The surface this binder covers is a largely helical face of an anti-sigma-factor antagonist from Methylovorus, where hydrophobic side chains lie among polar ones. The binder is a nanobody, numbered sequentially along its chain. Nothing here comes from experiment: the structures and the effects on binding are all computed predictions.

The target sequence is: MTITVNINGAMGHVVIEGEMTIFEAAEYHAALLPPVTQCHTLELDLTNVTEIDTSGLQLLVSAKLRSQQTGSTLSITGHSETVQQVLDATDLAGFFGDQVVLTASE

The starting nanobody is: QVQLQESGGGLVQPGGSLRLSCAASGDISNLLFMGWYRQSPGKQRELVATIDNLGGINHVYSVKGRFTISRENAKNAWYLQMNSLKPEDTGVYYCHAKALFSPESWGQGTQVTVSS

This is the structural model for those sequences.
């Protein structure tokens, strides 16, 4: 799993590649949550996430809840097919807001 | 579907306390998070407090130190203890939850009124 974080002023971009599962939970927790509190806008690119389980999903939910506490915007700008299927099956696309409408056809 | 039912709202003087309760039923085996939102007159619905399945607690800054969210798993319930209430806390308080395979759920709302 690879996590790349780029912060430019109040804007953050996080790219996650590989697996978001229980085996990587500490790594993506440590990398994902600090930018949520540092940025006014955080864009999360999950285009290359190959696997996600309930642990990974819970972390995305926790990050979104933290952004609501701080009044910042967290959005998902890209979904892999695997992530999209999980978000659809769990009915969470709406919870992460409107970024699904902005995603090009995958 | 998750069904949510609030109780505990009412009229209280500034500085007073109320405890809101939310009971959950239905497809509740995998709650991802639960909590409370409120809507003041003329404003949009806003987060008050949430607790997630990782034990994370989030409060809007204006209620931190005054409101406490807690969860009672054996009863499938959570609570909002509201102390040191201010007129600005007046609004309709909604219980809110998301289970893993169900849509987001909202209660019908309970009115909290803080007036001198």
């Amino acid at each position: 799993m690879t996590i790349t974080v780029n912060i430019n002023g109040a804007m953050g971009h996080v790219v996650i590649e590989g697996e978001m599962t229980i085996f990587e939970a500490a790594e993506y927790h440590a990398a994902l949550l600090p930018p949520v509190t540092q940025c006014h806008t955080l864009e999360l690119d999950l285009t290359n996430v190959t696997e996600i389980d309930t642990s990974g999903l819970q972390l995305l939910v926790s990050a979104k809840l933290r952004s609501q506490q701080t009044g910042s915007t967290l959005s998902i700008t890209g979904h892999s097919e695997t992530v999209q299927q999980v978000l659809d099956a769990t009915d969470l696309a709406g919870f992460f807001g409107d970024q699904v409408v902005l995603t090009a056809s995958e | 579907q998750v069904q949510l039912q609030e109780s505990g709202g009412g009229l209280v003087q500034p500085g007073g306390s109320l405890r809101l309760s939310c009971a959950a039923s239905g497809d509740i085996s995998n709650l991802l998070f639960m909590g409370w939102y409120r809507q003041s007159p003329g404003k949009q619905r806003e987060l008050v407090a949430t607790i997630d399945n990782l034990g994370g607690i989030n409060h809007v800054y204006s209620v931190k130190g005054r409101f406490t969210i807690s969860r009672e798993n054996a009863k499938n319930a959570w609570y909002l203890q509201m102390n040191s209430l201010k007129p600005e806390d007046t609004g309709v308080y909604y219980c809110h939850a998301k289970a893993l395979f169900s849509p987001e759920s909202w209660g019908q709302g309970t009115q909290v009124t803080v007036s001198s």

At the outset, CDR1 sets F33 against the target's V61, L65 and F95. CDR2 meets the target's Q58, S62, L65, R66 and Q69, and CDR3 lies over its A89, T90 and L92. Every substitution is made in the nanobody, on the running best, which for now is the starting design.

Can you say whether D52A with L100H raises predicted binding? It doesn't; it lowers it. D52 in CDR2 had hydrogen-bonded to the target's S62, and L100 in CDR3 had rested against its T90. Alanine cannot make that bond, and histidine is more polar than leucine. The mutant has no reliable modelled position on the target, and either substitution could be responsible.

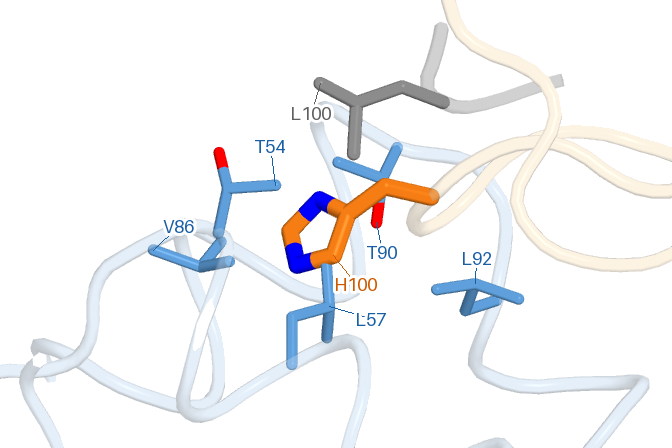
L100H near the target's T54, L57 and T90, with the mutant laid onto the earlier pose, the old side chain gray, the new one orange and target residues blue. Throughout, dashed lines are the polar contacts of just the one model drawn; some don't hold up in repeat predictions, and the text doesn't count them.

Does H59Y with F101Y bring about stronger predicted binding than that of the running best? Yes, stronger binding results, and both are carried forward. Position 59 in CDR2 keeps its hydrogen bond to the target's Q69, made through the backbone. In CDR3, F101 lay against the target's A89 and T90, while tyrosine, with its added hydroxyl, lies against T90. These contacts neither explain the gain nor tell us which substitution earns it.

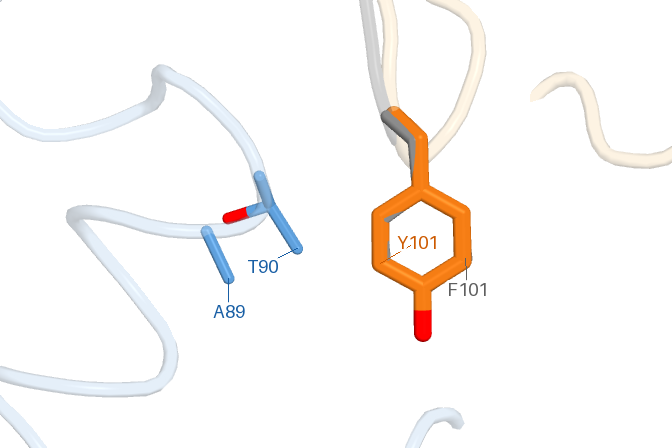
F101Y beside the target's A89 and T90.

What happens to binding if we go with I57A and Y101F? It is predicted to get much weaker, with no dependable pose. I57 in CDR2 only grazed the target's R66 and Q69, and Y101 leaned on its T90. The starting design tolerated phenylalanine at 101, so suspicion falls on the loss of isoleucine's bulk, perhaps needed to shape the loop, though the pair leaves that unproven.

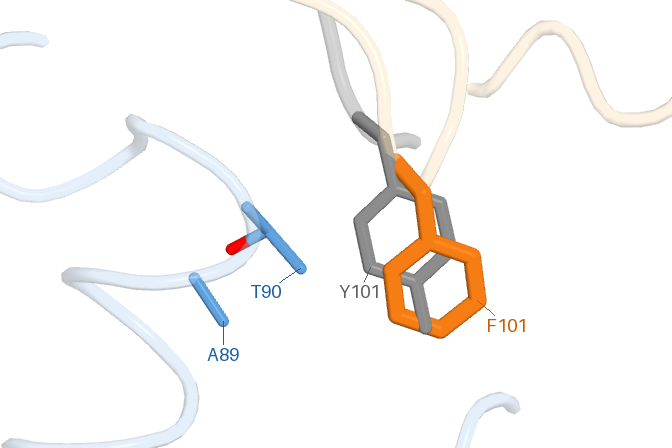
Y101F beside the target's A89 and T90.

Does D52L improve binding to the target? No, it makes predicted binding far worse, and the model cannot settle on a placement. Leucine is close to aspartate in size but has no charge and cannot hydrogen-bond to the target's S62. Since this substitution stands alone, we can infer that the polar character of 52 matters.

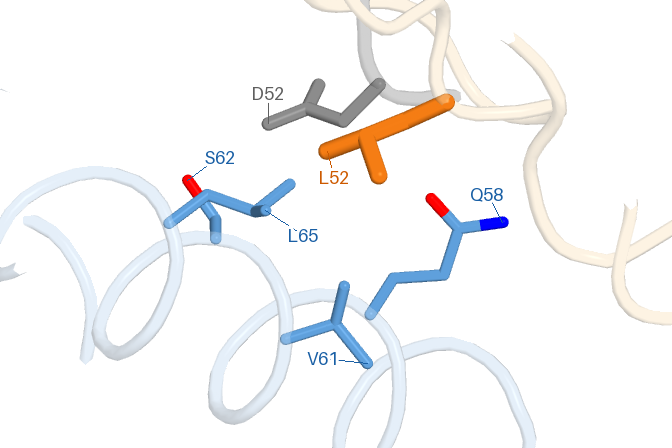
D52L among the target's Q58, V61, S62 and L65.

Would the mutant with L32F and Y101L hurt the binder's grip on the target? Yes, it is expected to weaken binding greatly, leaving the pose uncertain. L32 in CDR1 made a backbone hydrogen bond to the target's Q58, and Y101 covered its T90. A bulkier ring at 32 might displace the backbone, or leucine at 101 might be a poor stand-in for a flat ring; we cannot separate the two.

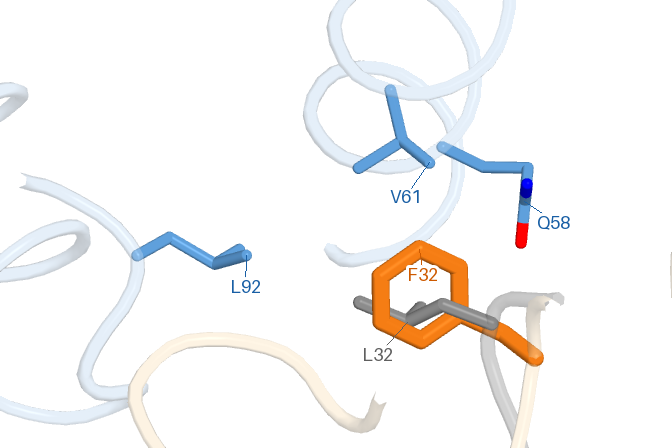
L32F near the target's Q58, V61 and L92, with the mutant laid onto the earlier pose.

Can you say whether N53S with I57T raises predicted binding? It doesn't; binding falls, and no trustworthy pose emerges. N53 in CDR2 sat against the target's Q58, while I57 was at the fringe of the interface. Both replacements are smaller. Shrinking 57 has again accompanied a loss, but again in company with another substitution.

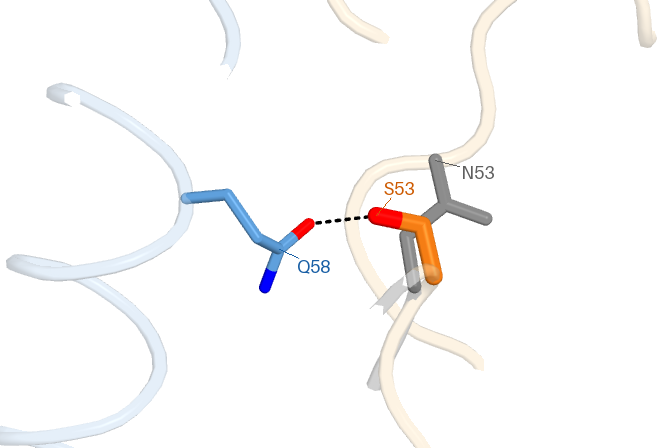
N53S beside the target's Q58.

Does L31V bring about stronger predicted binding than that of the running best? No, the two roughly match, and we keep leucine. L31 in CDR1 only brushed the target's Q58, and the shorter valine makes no lasting contact. The binder's N58 also leaves the target's L65, apparently at little cost.

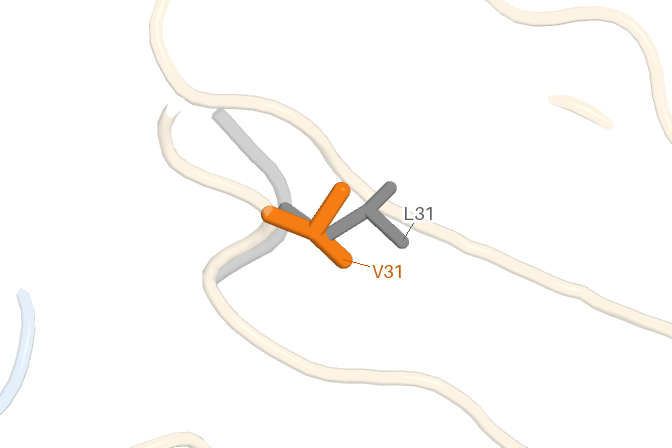
L31V, with no target residue near enough to be drawn.

What happens to binding if we go with F33Y and S102A? Nothing really; the prediction is roughly unchanged, and neither is kept. Tyrosine at 33 still meets the target's V61 and L65 but loses its F95. Alanine at 102 in CDR3 gives up serine's faint contact with the target's T90 and D91. An aromatic ring remains on the hydrophobic patch, which may be enough.

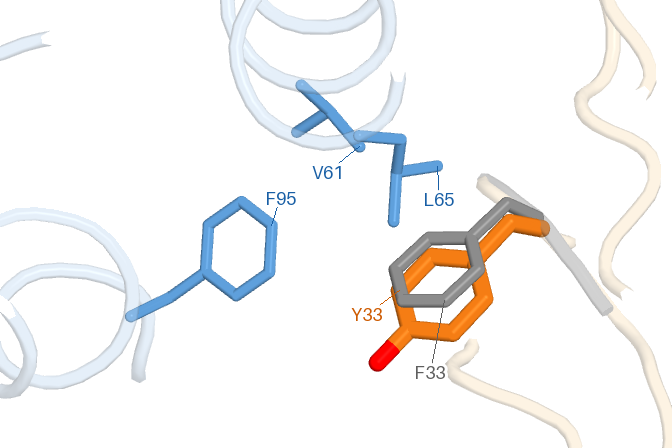
F33Y facing the target's V61, L65 and F95.

Does L100P improve binding to the target? No, it is computed to be roughly neutral, so leucine stays. In the running best, L100 nestles against the target's T54 and T90; proline just skims its A89 and T90, and the binder's N58 again parts from the target's L65. Leucine's packing seems dispensable, or proline may compensate by stiffening the loop.

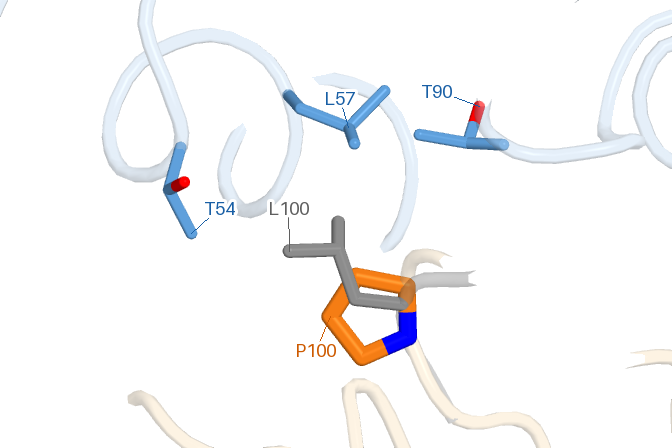
L100P near the target's T54, L57 and T90.

Would the L54R mutant hurt the binder's grip on the target? Yes, it is predicted to weaken binding. Both side chains at this CDR2 position lie against the target's Q58, so the contacts alone don't explain the loss. A long, charged side chain may be costly to shelter from water where a compact hydrophobic one fits.

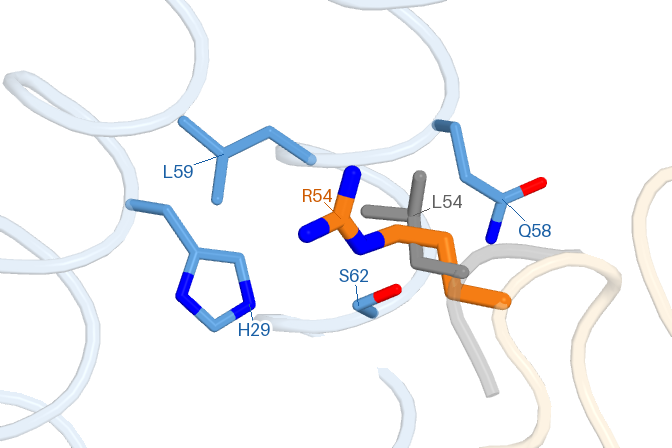
L54R among the target's H29, Q58, L59 and S62.

Can you say whether D52N with Y59N raises predicted binding? It doesn't; it lowers it sharply, and the placement becomes unreliable. The earlier design had D52 bonded to the target's S62 and the backbone of Y59 bonded to its Q69. Asparagine keeps aspartate's shape but not its charge. A need for the carboxylate would fit the alanine and leucine mutants too, although Y59N may contribute here.

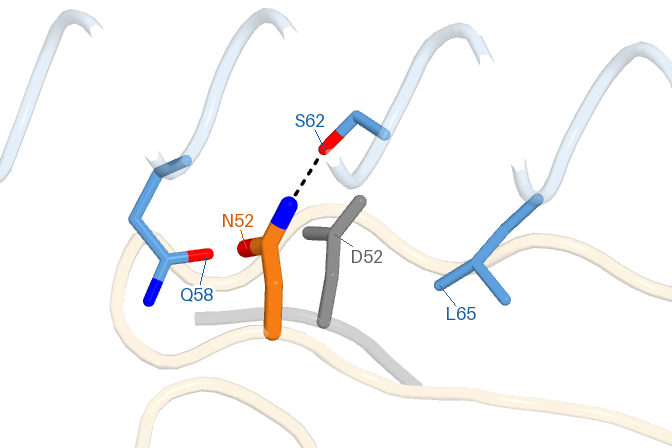
D52N near the target's Q58, S62 and L65.

Does F33W with G55M bring about stronger predicted binding than that of the running best? Yes, it does, and both are carried forward. Tryptophan retains the target's V61, L65 and F95 and extends to its L92. In CDR2, G55 had no lasting contact, whereas methionine reaches the target's L33, S62 and R66. The binder's L54 gains the target's H29 and S62, while the binder's N58 loses L65. Burying more hydrophobic surface plausibly helps, but the credit belongs to the pair.

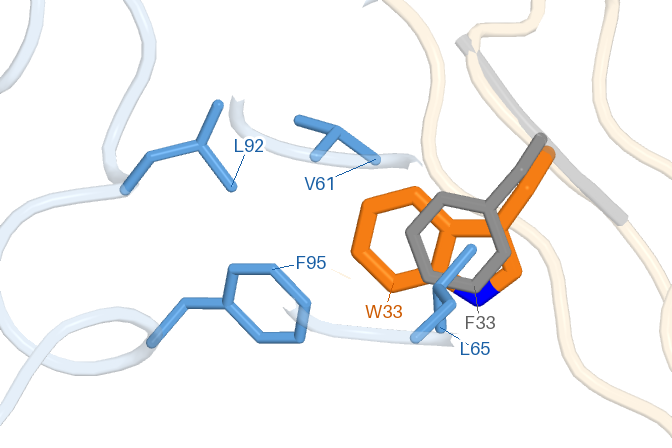
F33W facing the target's V61, L65, L92 and F95.

What happens to binding if we go with Y59Q? Very little in the prediction, and tyrosine stays. The hydrogen bond to the target's Q69 survives, as we might expect of a bond made by the binder's backbone. The ring seems unnecessary here.

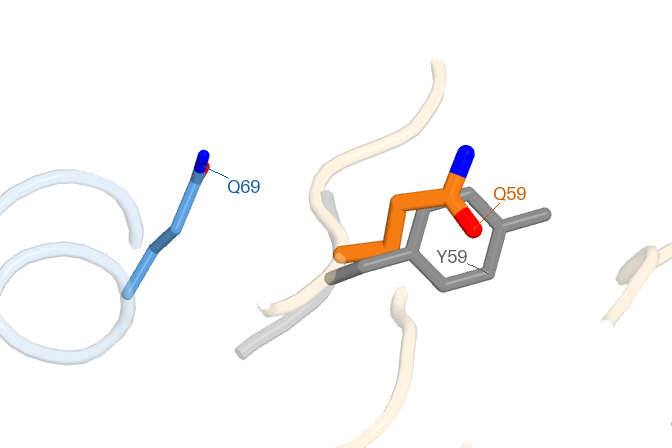
Y59Q beside the target's Q69.

Does Y101H improve binding to the target? No, the modelled effect is about neutral, and we keep tyrosine. Where Y101 pressed against the target's T90, histidine only glances off its A89 and T90. A smaller polar ring appears to serve about as well.

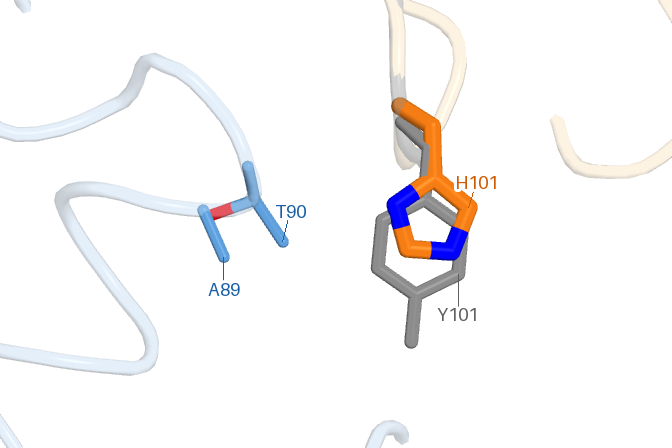
Y101H beside the target's A89 and T90.

Would the K98R mutant hurt the binder's grip on the target? Yes, predicted binding drops steeply, and no convincing pose remains. K98 in CDR3 hydrogen-bonded to the backbone of the target's T90 and lay along its L92. Arginine preserves the positive charge, so the trouble is probably geometry: its broad, flat tip may not fit where lysine's small amino group does.

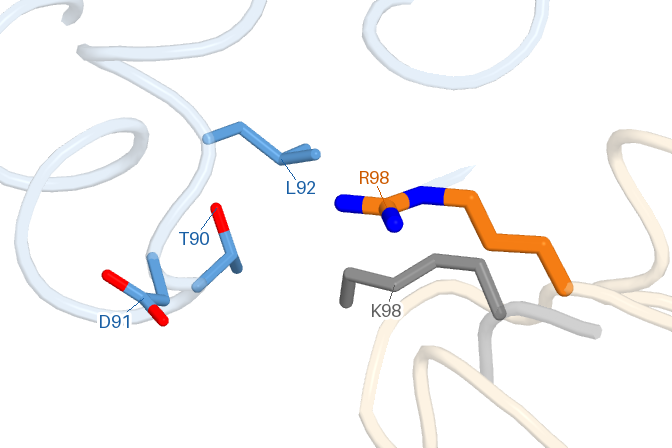
K98R near the target's T90, D91 and L92.

Can you say whether E104S raises predicted binding? It does, and serine is carried forward. E104 in CDR3 made only marginal contact with the target's F95, and serine has no persistent contact at all. No new interaction explains the gain; perhaps it helps to remove a charge from the edge of a hydrophobic patch.

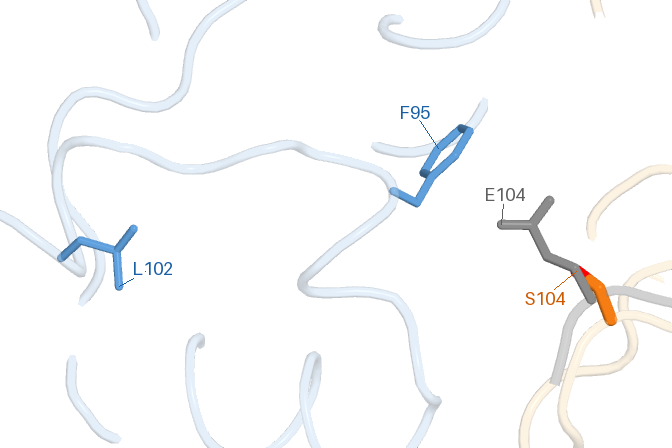
E104S near the target's F95 and L102.

Does Y59H bring about stronger predicted binding than that of the running best? Yes, and the restored histidine is kept. By now Y59 only grazes the target's Q69, and histidine makes no sustained contact. The changes lie elsewhere: the binder's T50 and D52 come against the target's L65, and D52 gains a hydrogen bond to its Q58. Meanwhile the binder's L54 and M55 leave the target's S62, and M55 also leaves its L33. The benefit seems indirect, through a reseating of CDR2, and may depend on the substitutions made since tyrosine came in.

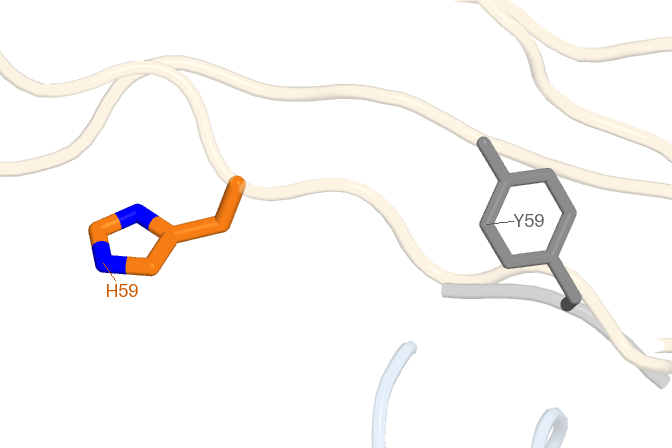
Y59H, with the old binder laid onto the new pose and no target residue near enough to be drawn.

That mutant is the overall best. It differs from the start by F33W, G55M, F101Y and E104S, is predicted to bind far better, and has a confidently modelled interface.

Its sequence is: QVQLQESGGGLVQPGGSLRLSCAASGDISNLLWMGWYRQSPGKQRELVATIDNLMGINHVYSVKGRFTISRENAKNAWYLQMNSLKPEDTGVYYCHAKALYSPSSWGQGTQVTVSS

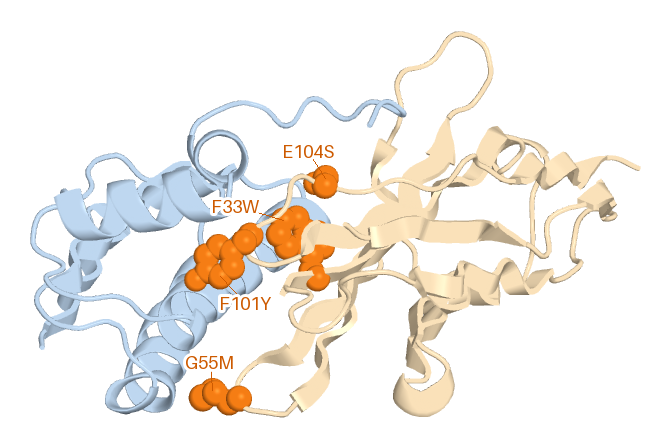
The whole final complex, with the target pale blue, the binder pale orange and the side chains that differ from the start as orange spheres.

So what does this target want from a binder? The predictions favor a large aromatic at 33, over the target's V61, L65, L92 and F95. They favor hydrophobic side chains at 54 and 55, with leucine against the target's H29, Q58 and L59 and methionine against its A25, A26 and H29. The most exacting positions appear to be aspartate at 52, bonded to the target's Q58 and S62, and lysine at 98, bonded to the backbone of its T90.

Around that core, the backbone of the binder's L32 holds the target's Q58, and the binder's L100 and Y101 cover its T90. The framework joins in, with the binder's L47, Y61 and S62 meeting the target's helix from L65 to Q69. Positions 31, 100 and 101 allow some variation, while the predictions prefer serine to glutamate at 104 and, in the final setting, histidine to tyrosine at 59. They argue against replacing D52, against arginine at 54 or 98 and, more tentatively, against shrinking I57.